# Side-chain replacements in a minibinder against PqqD

The starting design was an 88-residue helical minibinder with a long, acidic loop after its first helix. It could not be placed with confidence on its target, the pyrroloquinoline quinone biosynthesis protein PqqD from Streptomyces. All structures and binding effects described here were predicted by computation, and none was measured.

Target sequence: MTAASVGPSDVPRRSLGFRVRQVGSGLVIGFRDQALELSGSAELIYRCVDGHRTVEAVAAVVAAEYGINQAQAVADAAEFIGELAALGILTIQDV

Starting design: MSEEIRRQLEEFLRFIDLVEGSEEIDENPDTEEDRERVRRLERELEEVVRRGDVEAARELIRRLRGALFSVGFESIREMKRFVRRLLQ

The two are predicted to dock like this:
């Protein structure tokens, strides 16, 4: 199945059925016999996805924290959220 | 049991303790598929430990470290007991 295009107005949420733990300085998401480690901006994006924020709102938090422009932060967040959505870890809600 | 395998298992036990003490971000139940994957890997690890296959043990421990993140608290506790039994 092709990955859905994720845009700034989309509202992602965390999917049920995945286990996420804070380990050391980052997050770890279990996926079969693998562990997806999130740190830095990836961790921040994941933590900001709350089922209420748009991708653009998530990106605004990232832009402020890392001192990057909003357009770049939106592109980065949309790409990462899209990757997690393709794995089923995040779900893009209907508007 | 070879000394290298013992060291690997002891290190793995400390890792399980770290994960057991970690903060869970959500409370989703694990699946039977994930629990069965862990049980299969544990059976394989027990066999390679008995025969002293250091490289096979290292690989199975690596896979169990990953699978540990897909199961809930009860399965983590069970894995800890399993490793303790292997160590004596």
């Amino acid at each position: 199945m092709t990955a859905a295009s994720v845009g700034p107005s989309d509202v992602p949420r965390r999917s049920l059925g995945f286990r996420v733990r804070q380990v050391g300085s980052g997050l770890v998401i279990g996926f079969r016999d693998q562990a997806l480690e999130l740190s830095g901006s990836a961790e921040l994006i994941y933590r900001c996805v709350d089922g209420h924020r748009t991708v653009e709102a998530v990106a605004a938090v990232v832009a402020a924290e890392y001192g990057i422009n909003q357009a770049q932060a939106v592109a980065d967040a949309a790409e990462f959220i899209g990757e997690l959505a393709a794995l089923g870890i995040l779900t893009i809600q209907d508007v | 049991m070879s000394e290298e395998i013992r060291r690997q298992l002891e290190e793995f036990l400390r890792f399980i303790d770290l994960v057991e003490g970690s903060e869970e971000i959500d409370e989703n139940p694990d699946t039977e598929e994930d629990r069965e994957r862990v049980r299969r890997l544990e059976r394989e690890l027990e066999e390679v430990v008995r025969r002293g296959d250091v490289e096979a043990a290292r690989e199975l421990i690596r896979r169990l470290r990953g699978a540990l993140f897909s199961v809930g608290f009860e399965s983590i506790r069970e894995m800890k007991r399993f490793v303790r039994r292997l160590l004596q």

Each design was made from the running best and compared with it. Replacements always refer to the binder.

## E24A and F69D

With E24A in the long loop and F69D in helix 3, the design ranked lower than the start. It gave up a loop carboxylate and exchanged an aromatic ring for an acid. Neither version had a reliable pose, so contacts could not explain the difference.

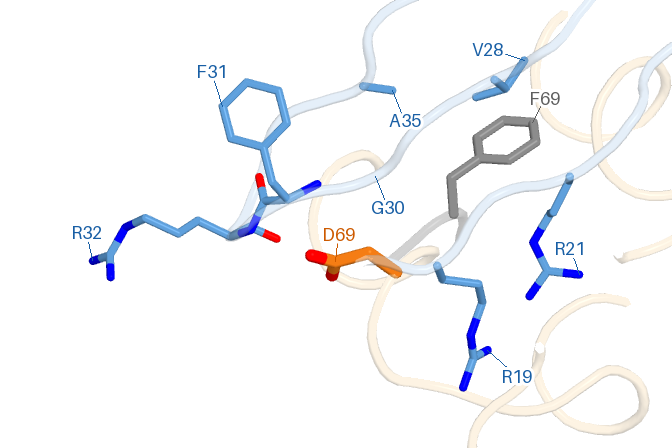
F69D with target R19, R21, V28, G30, F31, R32 and A35, showing the old side chain in gray, the new in orange and the target in blue. In every panel, a dashed line is a polar contact in that particular model; the discussion ignores those that don't recur across predictions.

## S22P

The loop replacement S22P ranked lower. Proline restricts the backbone and lacks serine's hydroxyl, either of which might have mattered, but the binder's placement remained too uncertain to tell.

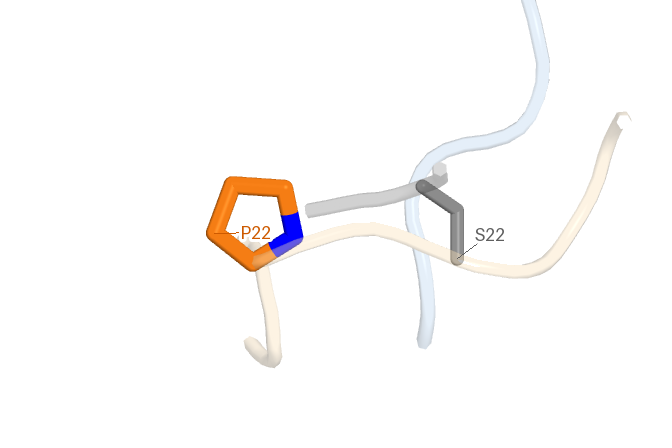
S22P with the old binder laid onto the new pose and no target residue near enough to draw.

## E23I

E23I, one position along, ranked higher and became the running best. The binder now had a credible pose, in which I23 formed a backbone-to-backbone hydrogen bond with Q22 on a target strand. Because that bond did not use the side chain, the benefit may have been indirect: β-branched isoleucine favors the extended shape needed to lie alongside a strand.

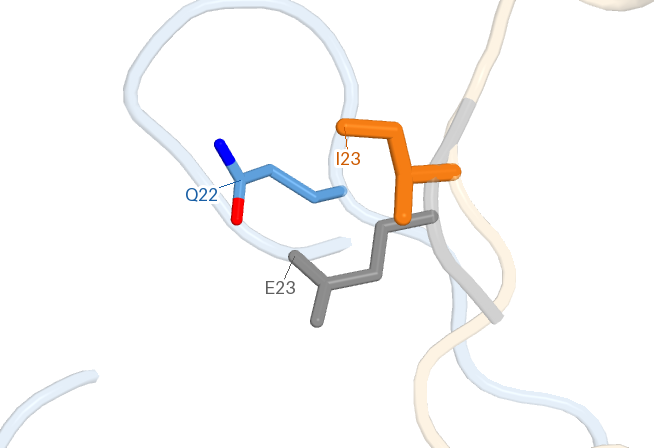
E23I beside target Q22.

## D26I

A second loop isoleucine, D26I, ranked lower. D26 had formed a salt bridge with target R14 and a hydrogen bond to target Y46, while resting against target V20 and pairing with its backbone. With isoleucine the pose became uncertain, suggesting that the carboxylate helped anchor the loop.

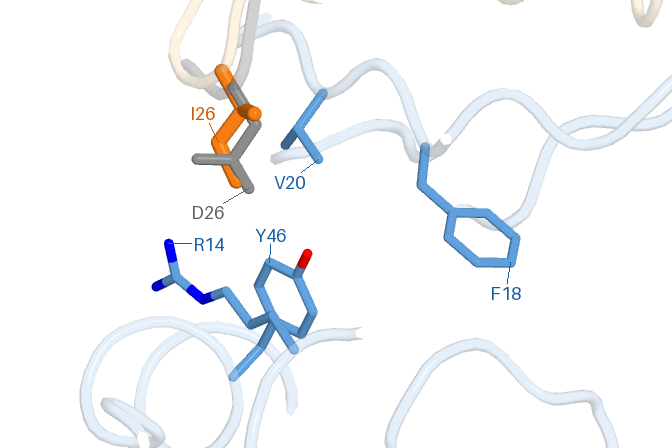
D26I with target R14, F18, V20 and Y46.

## D30W and G72W

Two loop tryptophans, D30W and G72W, sent the design far lower. D30 had formed a salt bridge with target R19, and G72 had grazed target R19 and R21. No dependable pose remained. The lost charge, crowding where glycine had been, or both could have been responsible.

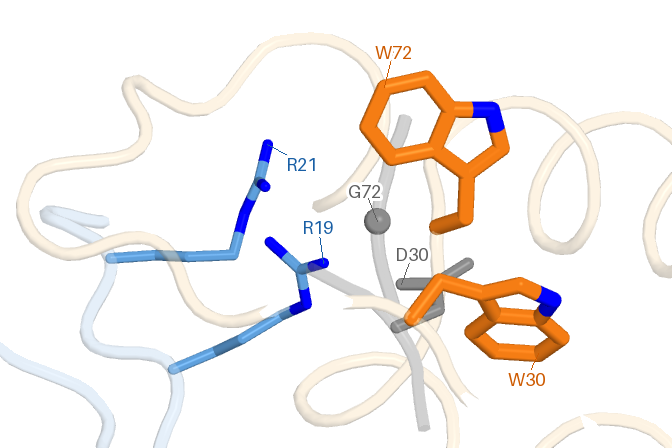
D30W and G72W with target R19 and R21.

## P29M and F69M

The pair P29M and F69M ranked lower. P29 had lightly touched target R19, while F69 had lain against target V28 and A35. The new design could not be placed reliably, perhaps because flexible methionines held these surfaces less well than the two rigid rings.

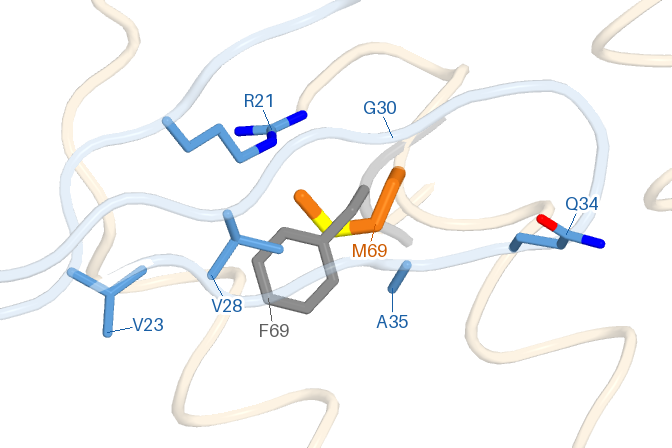
F69M with target R21, V23, V28, G30, Q34 and A35.

## G66T

G66T in helix 3 left the ranking about level and was not kept. Glycine had skimmed target R32 through A35, whereas threonine pressed against target Q34. Binder R37 no longer sat near the like charge of target R32, but binder R63 and A67 lost their contacts with target D33. These gains and losses may have cancelled.

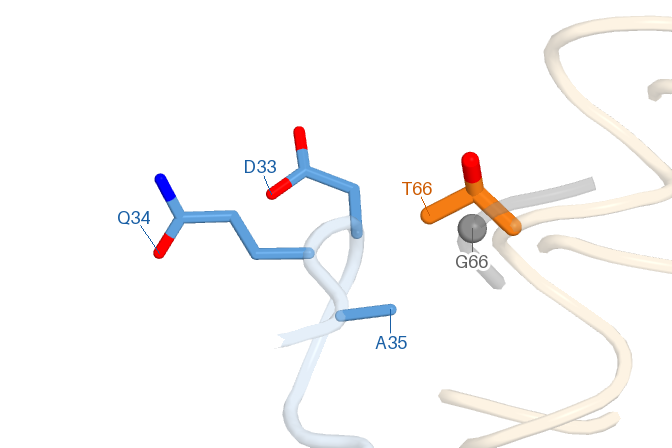
G66T with target D33, Q34 and A35.

## N28F

The design carrying N28F in the long loop ranked higher and became the running best. Asparagine had touched target G17 and hydrogen-bonded to the backbone of target F18. Phenylalanine gave up that bond but spread across target G17, F18 and R19, keeping its own backbone hydrogen bond to R19. The broader nonpolar contact probably outweighed the loss.

Elsewhere, binder E24 and F69 gained contact with target R19 and R21, respectively, while binder I25 and D26 eased away from target Q22 and V20.

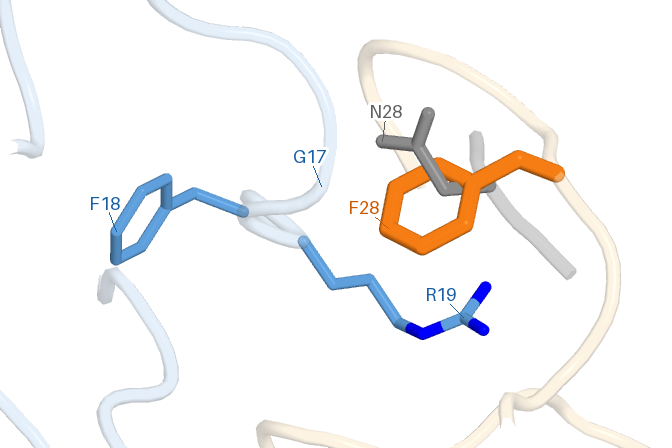
N28F with target G17, F18 and R19.

## F28L and R63Q

Combining F28L with R63Q in helix 3 ranked far lower. Leucine kept the same partners as phenylalanine, but glutamine only brushed target D33, against which arginine had rested. Target R21 also lost its salt bridge with binder E24 and its contact with binder F69. Removing a positive charge beside D33 was a plausible cause, although the smaller side chain at 28 could have contributed.

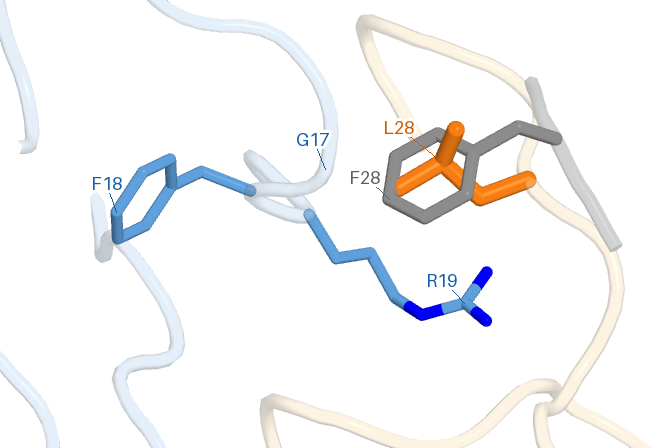
F28L with target G17, F18 and R19.

## D30E and R63L

D30E together with R63L also ranked far lower. Before, D30 had paired with target R19 and R63 had met target D33; afterward the pose was uncertain. Glutamate kept the charge at a longer reach, whereas leucine offered nothing to complement an aspartate. Both designs lacking R63 had fared badly, though each carried another replacement.

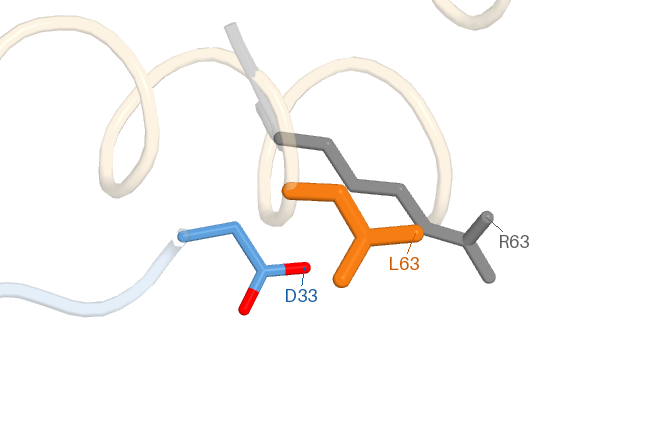
R63L beside target D33.

## R37L and A67V

R37L in helix 2 and A67V in helix 3 ranked higher, and both entered the running best. Arginine had contacted target R32 and D33, while leucine met only R32. Valine stayed against target D33, as alanine had.

Binder D34 gained a salt bridge with target R32, and binder S70 gained a backbone hydrogen bond to target R19 and contact with target F31, although binder F69 left target R21. Less charge repulsion near R32 or a fuller fit against D33 might have helped, but the two effects could not be separated.

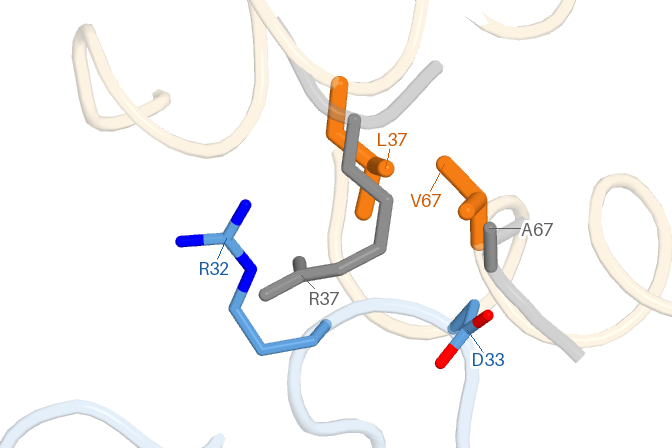
R37L and A67V with target R32 and D33.

## V38I

Though it added just one methylene group to helix 2, V38I ranked far lower. Neither residue made a lasting contact with the target. However, binder D34 and L37 both lost target R32, and binder S70 lost target F31. The extra bulk may have disturbed the binder's own packing and shifted these residues.

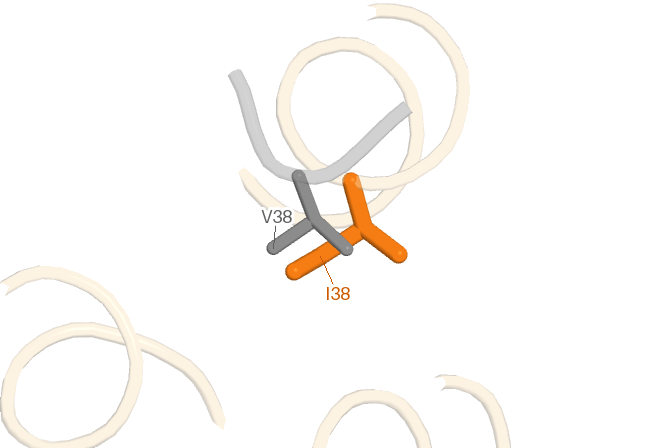
V38I, with no target residue near enough to draw.

## D34E

D34E in helix 2 dropped the design far lower. Aspartate's salt bridge with target R32 gave way to a glancing contact between glutamate and target R19. Binder I25 lost target L27, and binder S70 moved from target F31 to G30. In this setting, the longer acid apparently gave up one charge partner without securing another.

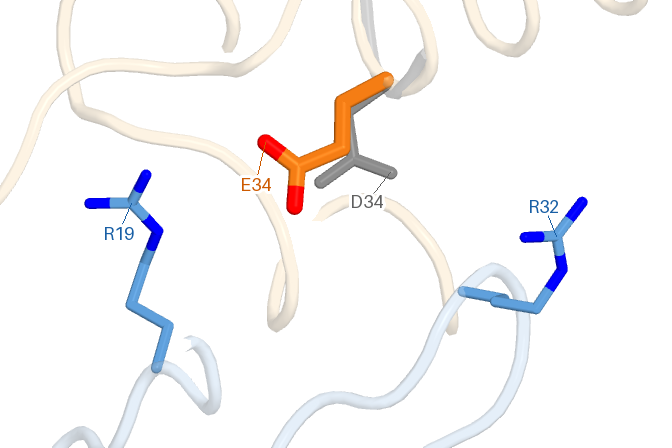
D34E with target R19 and R32.

## V67R

With V67R in helix 3, the design ranked far lower. Valine had simply rested against target D33. Arginine formed a salt bridge with it, lay against target R32 and hydrogen-bonded to that residue's backbone. Yet binder D34 and L37 lost R32, and binder I25 lost target L27. The long side chain seemed to win its contacts at the expense of existing ones.

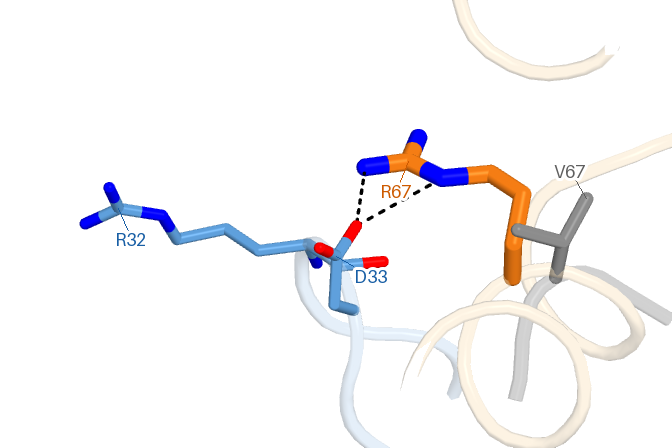
V67R with target R32 and D33.

## D34K and I76M

The combination of D34K and I76M in helix 4 ranked far lower. D34 had paired with target R32, while I76 had only grazed target R21, and the new design had no trustworthy placement. Putting a positive charge beside an arginine was the likelier problem, but methionine's part was not tested separately.

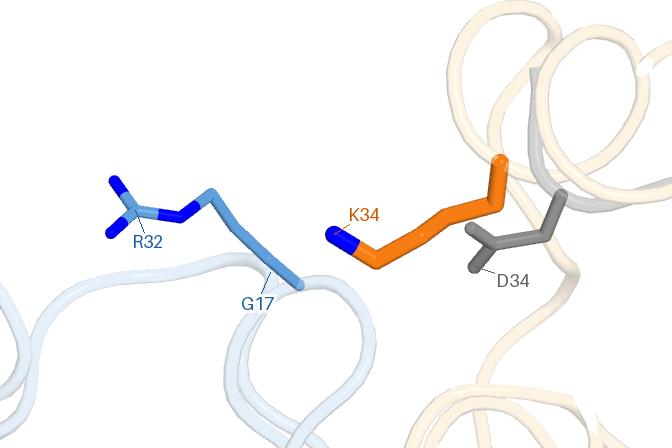
D34K with target G17 and R32.

## I23T and F28E

Two polar loop replacements, I23T and F28E, ranked lower. Threonine, also β-branched, preserved the backbone bond with target Q22. Glutamate kept the contacts with target G17 and R19 but lost target F18. Binder I25 regained target Q22 and binder D26 regained target V20, which apparently did not make up for the reduced nonpolar surface.

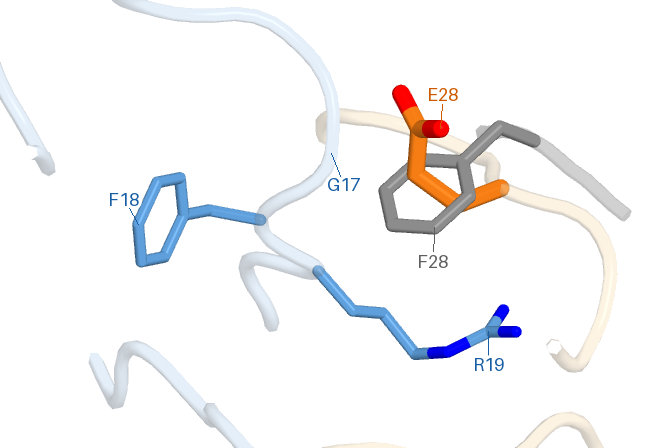
F28E with target G17, F18 and R19.

## D34E and L37R

When D34E was paired with L37R, the design ranked higher and became the running best. The acid at 34 switched its salt bridge from target R32 to R19. Where leucine had leaned on target R32, the restored arginine hydrogen-bonded to its backbone.

Binder P29 gained a backbone hydrogen bond to target R19, and binder F69 returned to target R21. In exchange, binder D30 and S70 lost their bonds to R19, and binder L18 loosened from target V23. Since D34E alone had ranked far lower, glutamate's value evidently depended on its neighbor at 37. L37R was not tried alone.

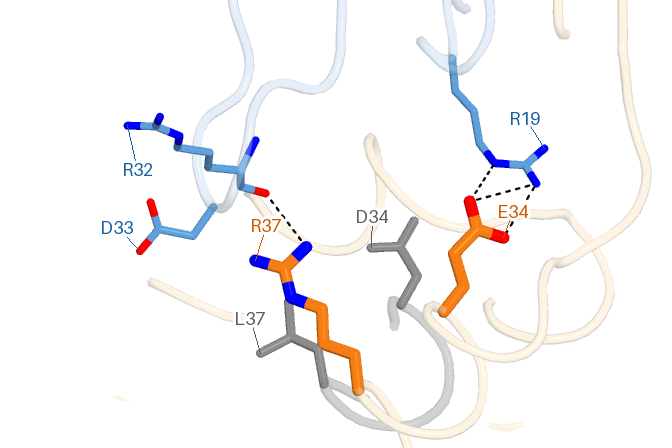
L37R and D34E with target R19, R32 and D33.

## E34W

E34W ranked far lower. Tryptophan lay against target R32 in place of glutamate's salt bridge with target R19. Binder L18, D30 and S70 recovered their earlier contacts, but binder I25, R37 and F69 lost their hold on target L27, R32 and R21, respectively. A bulky neutral ring appeared to be a poor substitute for an acid between these arginines.

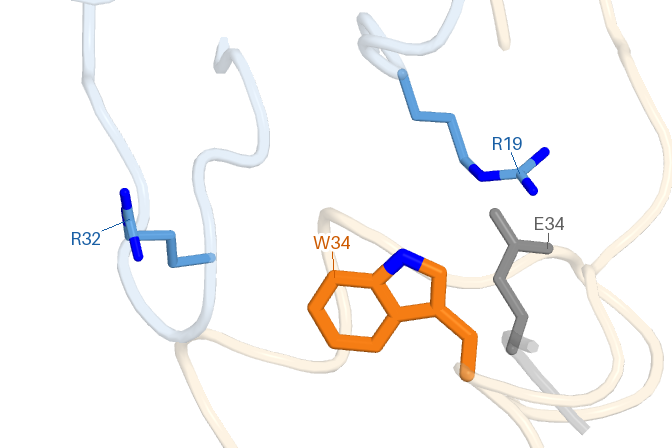
E34W with target R19 and R32.

## L18I and I76T

L18I in helix 1 and I76T in helix 4 together ranked far lower. Before and after, these positions only skimmed target V23 and R21, respectively. Nevertheless, binder E24 lost its packing and salt bridge with target R21, and binder I25 lost target L27. The effect was probably indirect, perhaps through altered packing of the helices that supported the loop.

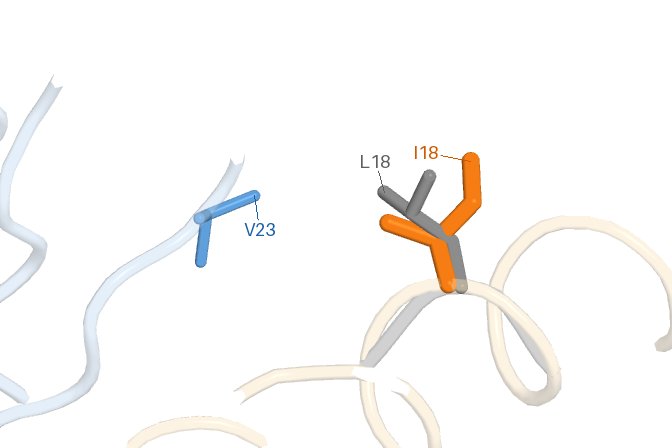
L18I beside target V23.

## The best design

The design from the D34E and L37R step was the best overall. It ranked far higher than the start and had a confidently predicted interface. It carried E23I, N28F, D34E and A67V, with position 37 back at its original arginine.

Final design: MSEEIRRQLEEFLRFIDLVEGSIEIDEFPDTEEERERVRRLERELEEVVRRGDVEAARELIRRLRGVLFSVGFESIREMKRFVRRLLQ

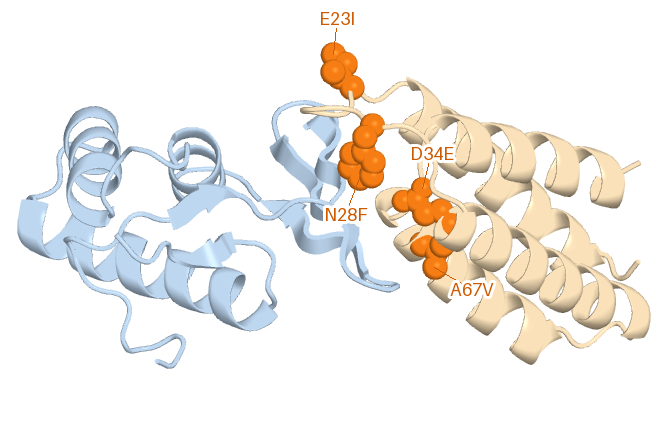
The final complex, with the target pale blue, the binder pale orange and the side chains that differ from the start as orange spheres.

## What this target wants from a binder

The predictions favor an extended loop lying along the target's strand, with binder I23 and I25 pairing with the backbones of target Q22 and V20. They favor isoleucine over glutamate at binder position 23, a phenylalanine at 28 covering target G17, F18 and R19, and nonpolar support from binder I25 against target V20 and L27 and from binder F69 against target R21, V28 and A35.

They also favor acids facing the target's arginines: binder D26 for R14, E24 for R19 and R21, and E34 for R19, provided binder R37 accompanies it. Target D33 is best met by binder R63 with a compact residue such as valine at 67. Binder S22 adds a hydrogen bond to target R21, and binder R37 and S70 bond to the target backbone around F31 and R32.

The predictions disfavor proline at binder position 22, isoleucine at 26, tryptophan at 34 and arginine at 67, and probably a positive charge at 34 or the loss of one at 63. They also argue for caution where the binder has little or no target contact, as at 18, 38 and 76, since designs with modest replacements there ranked far lower.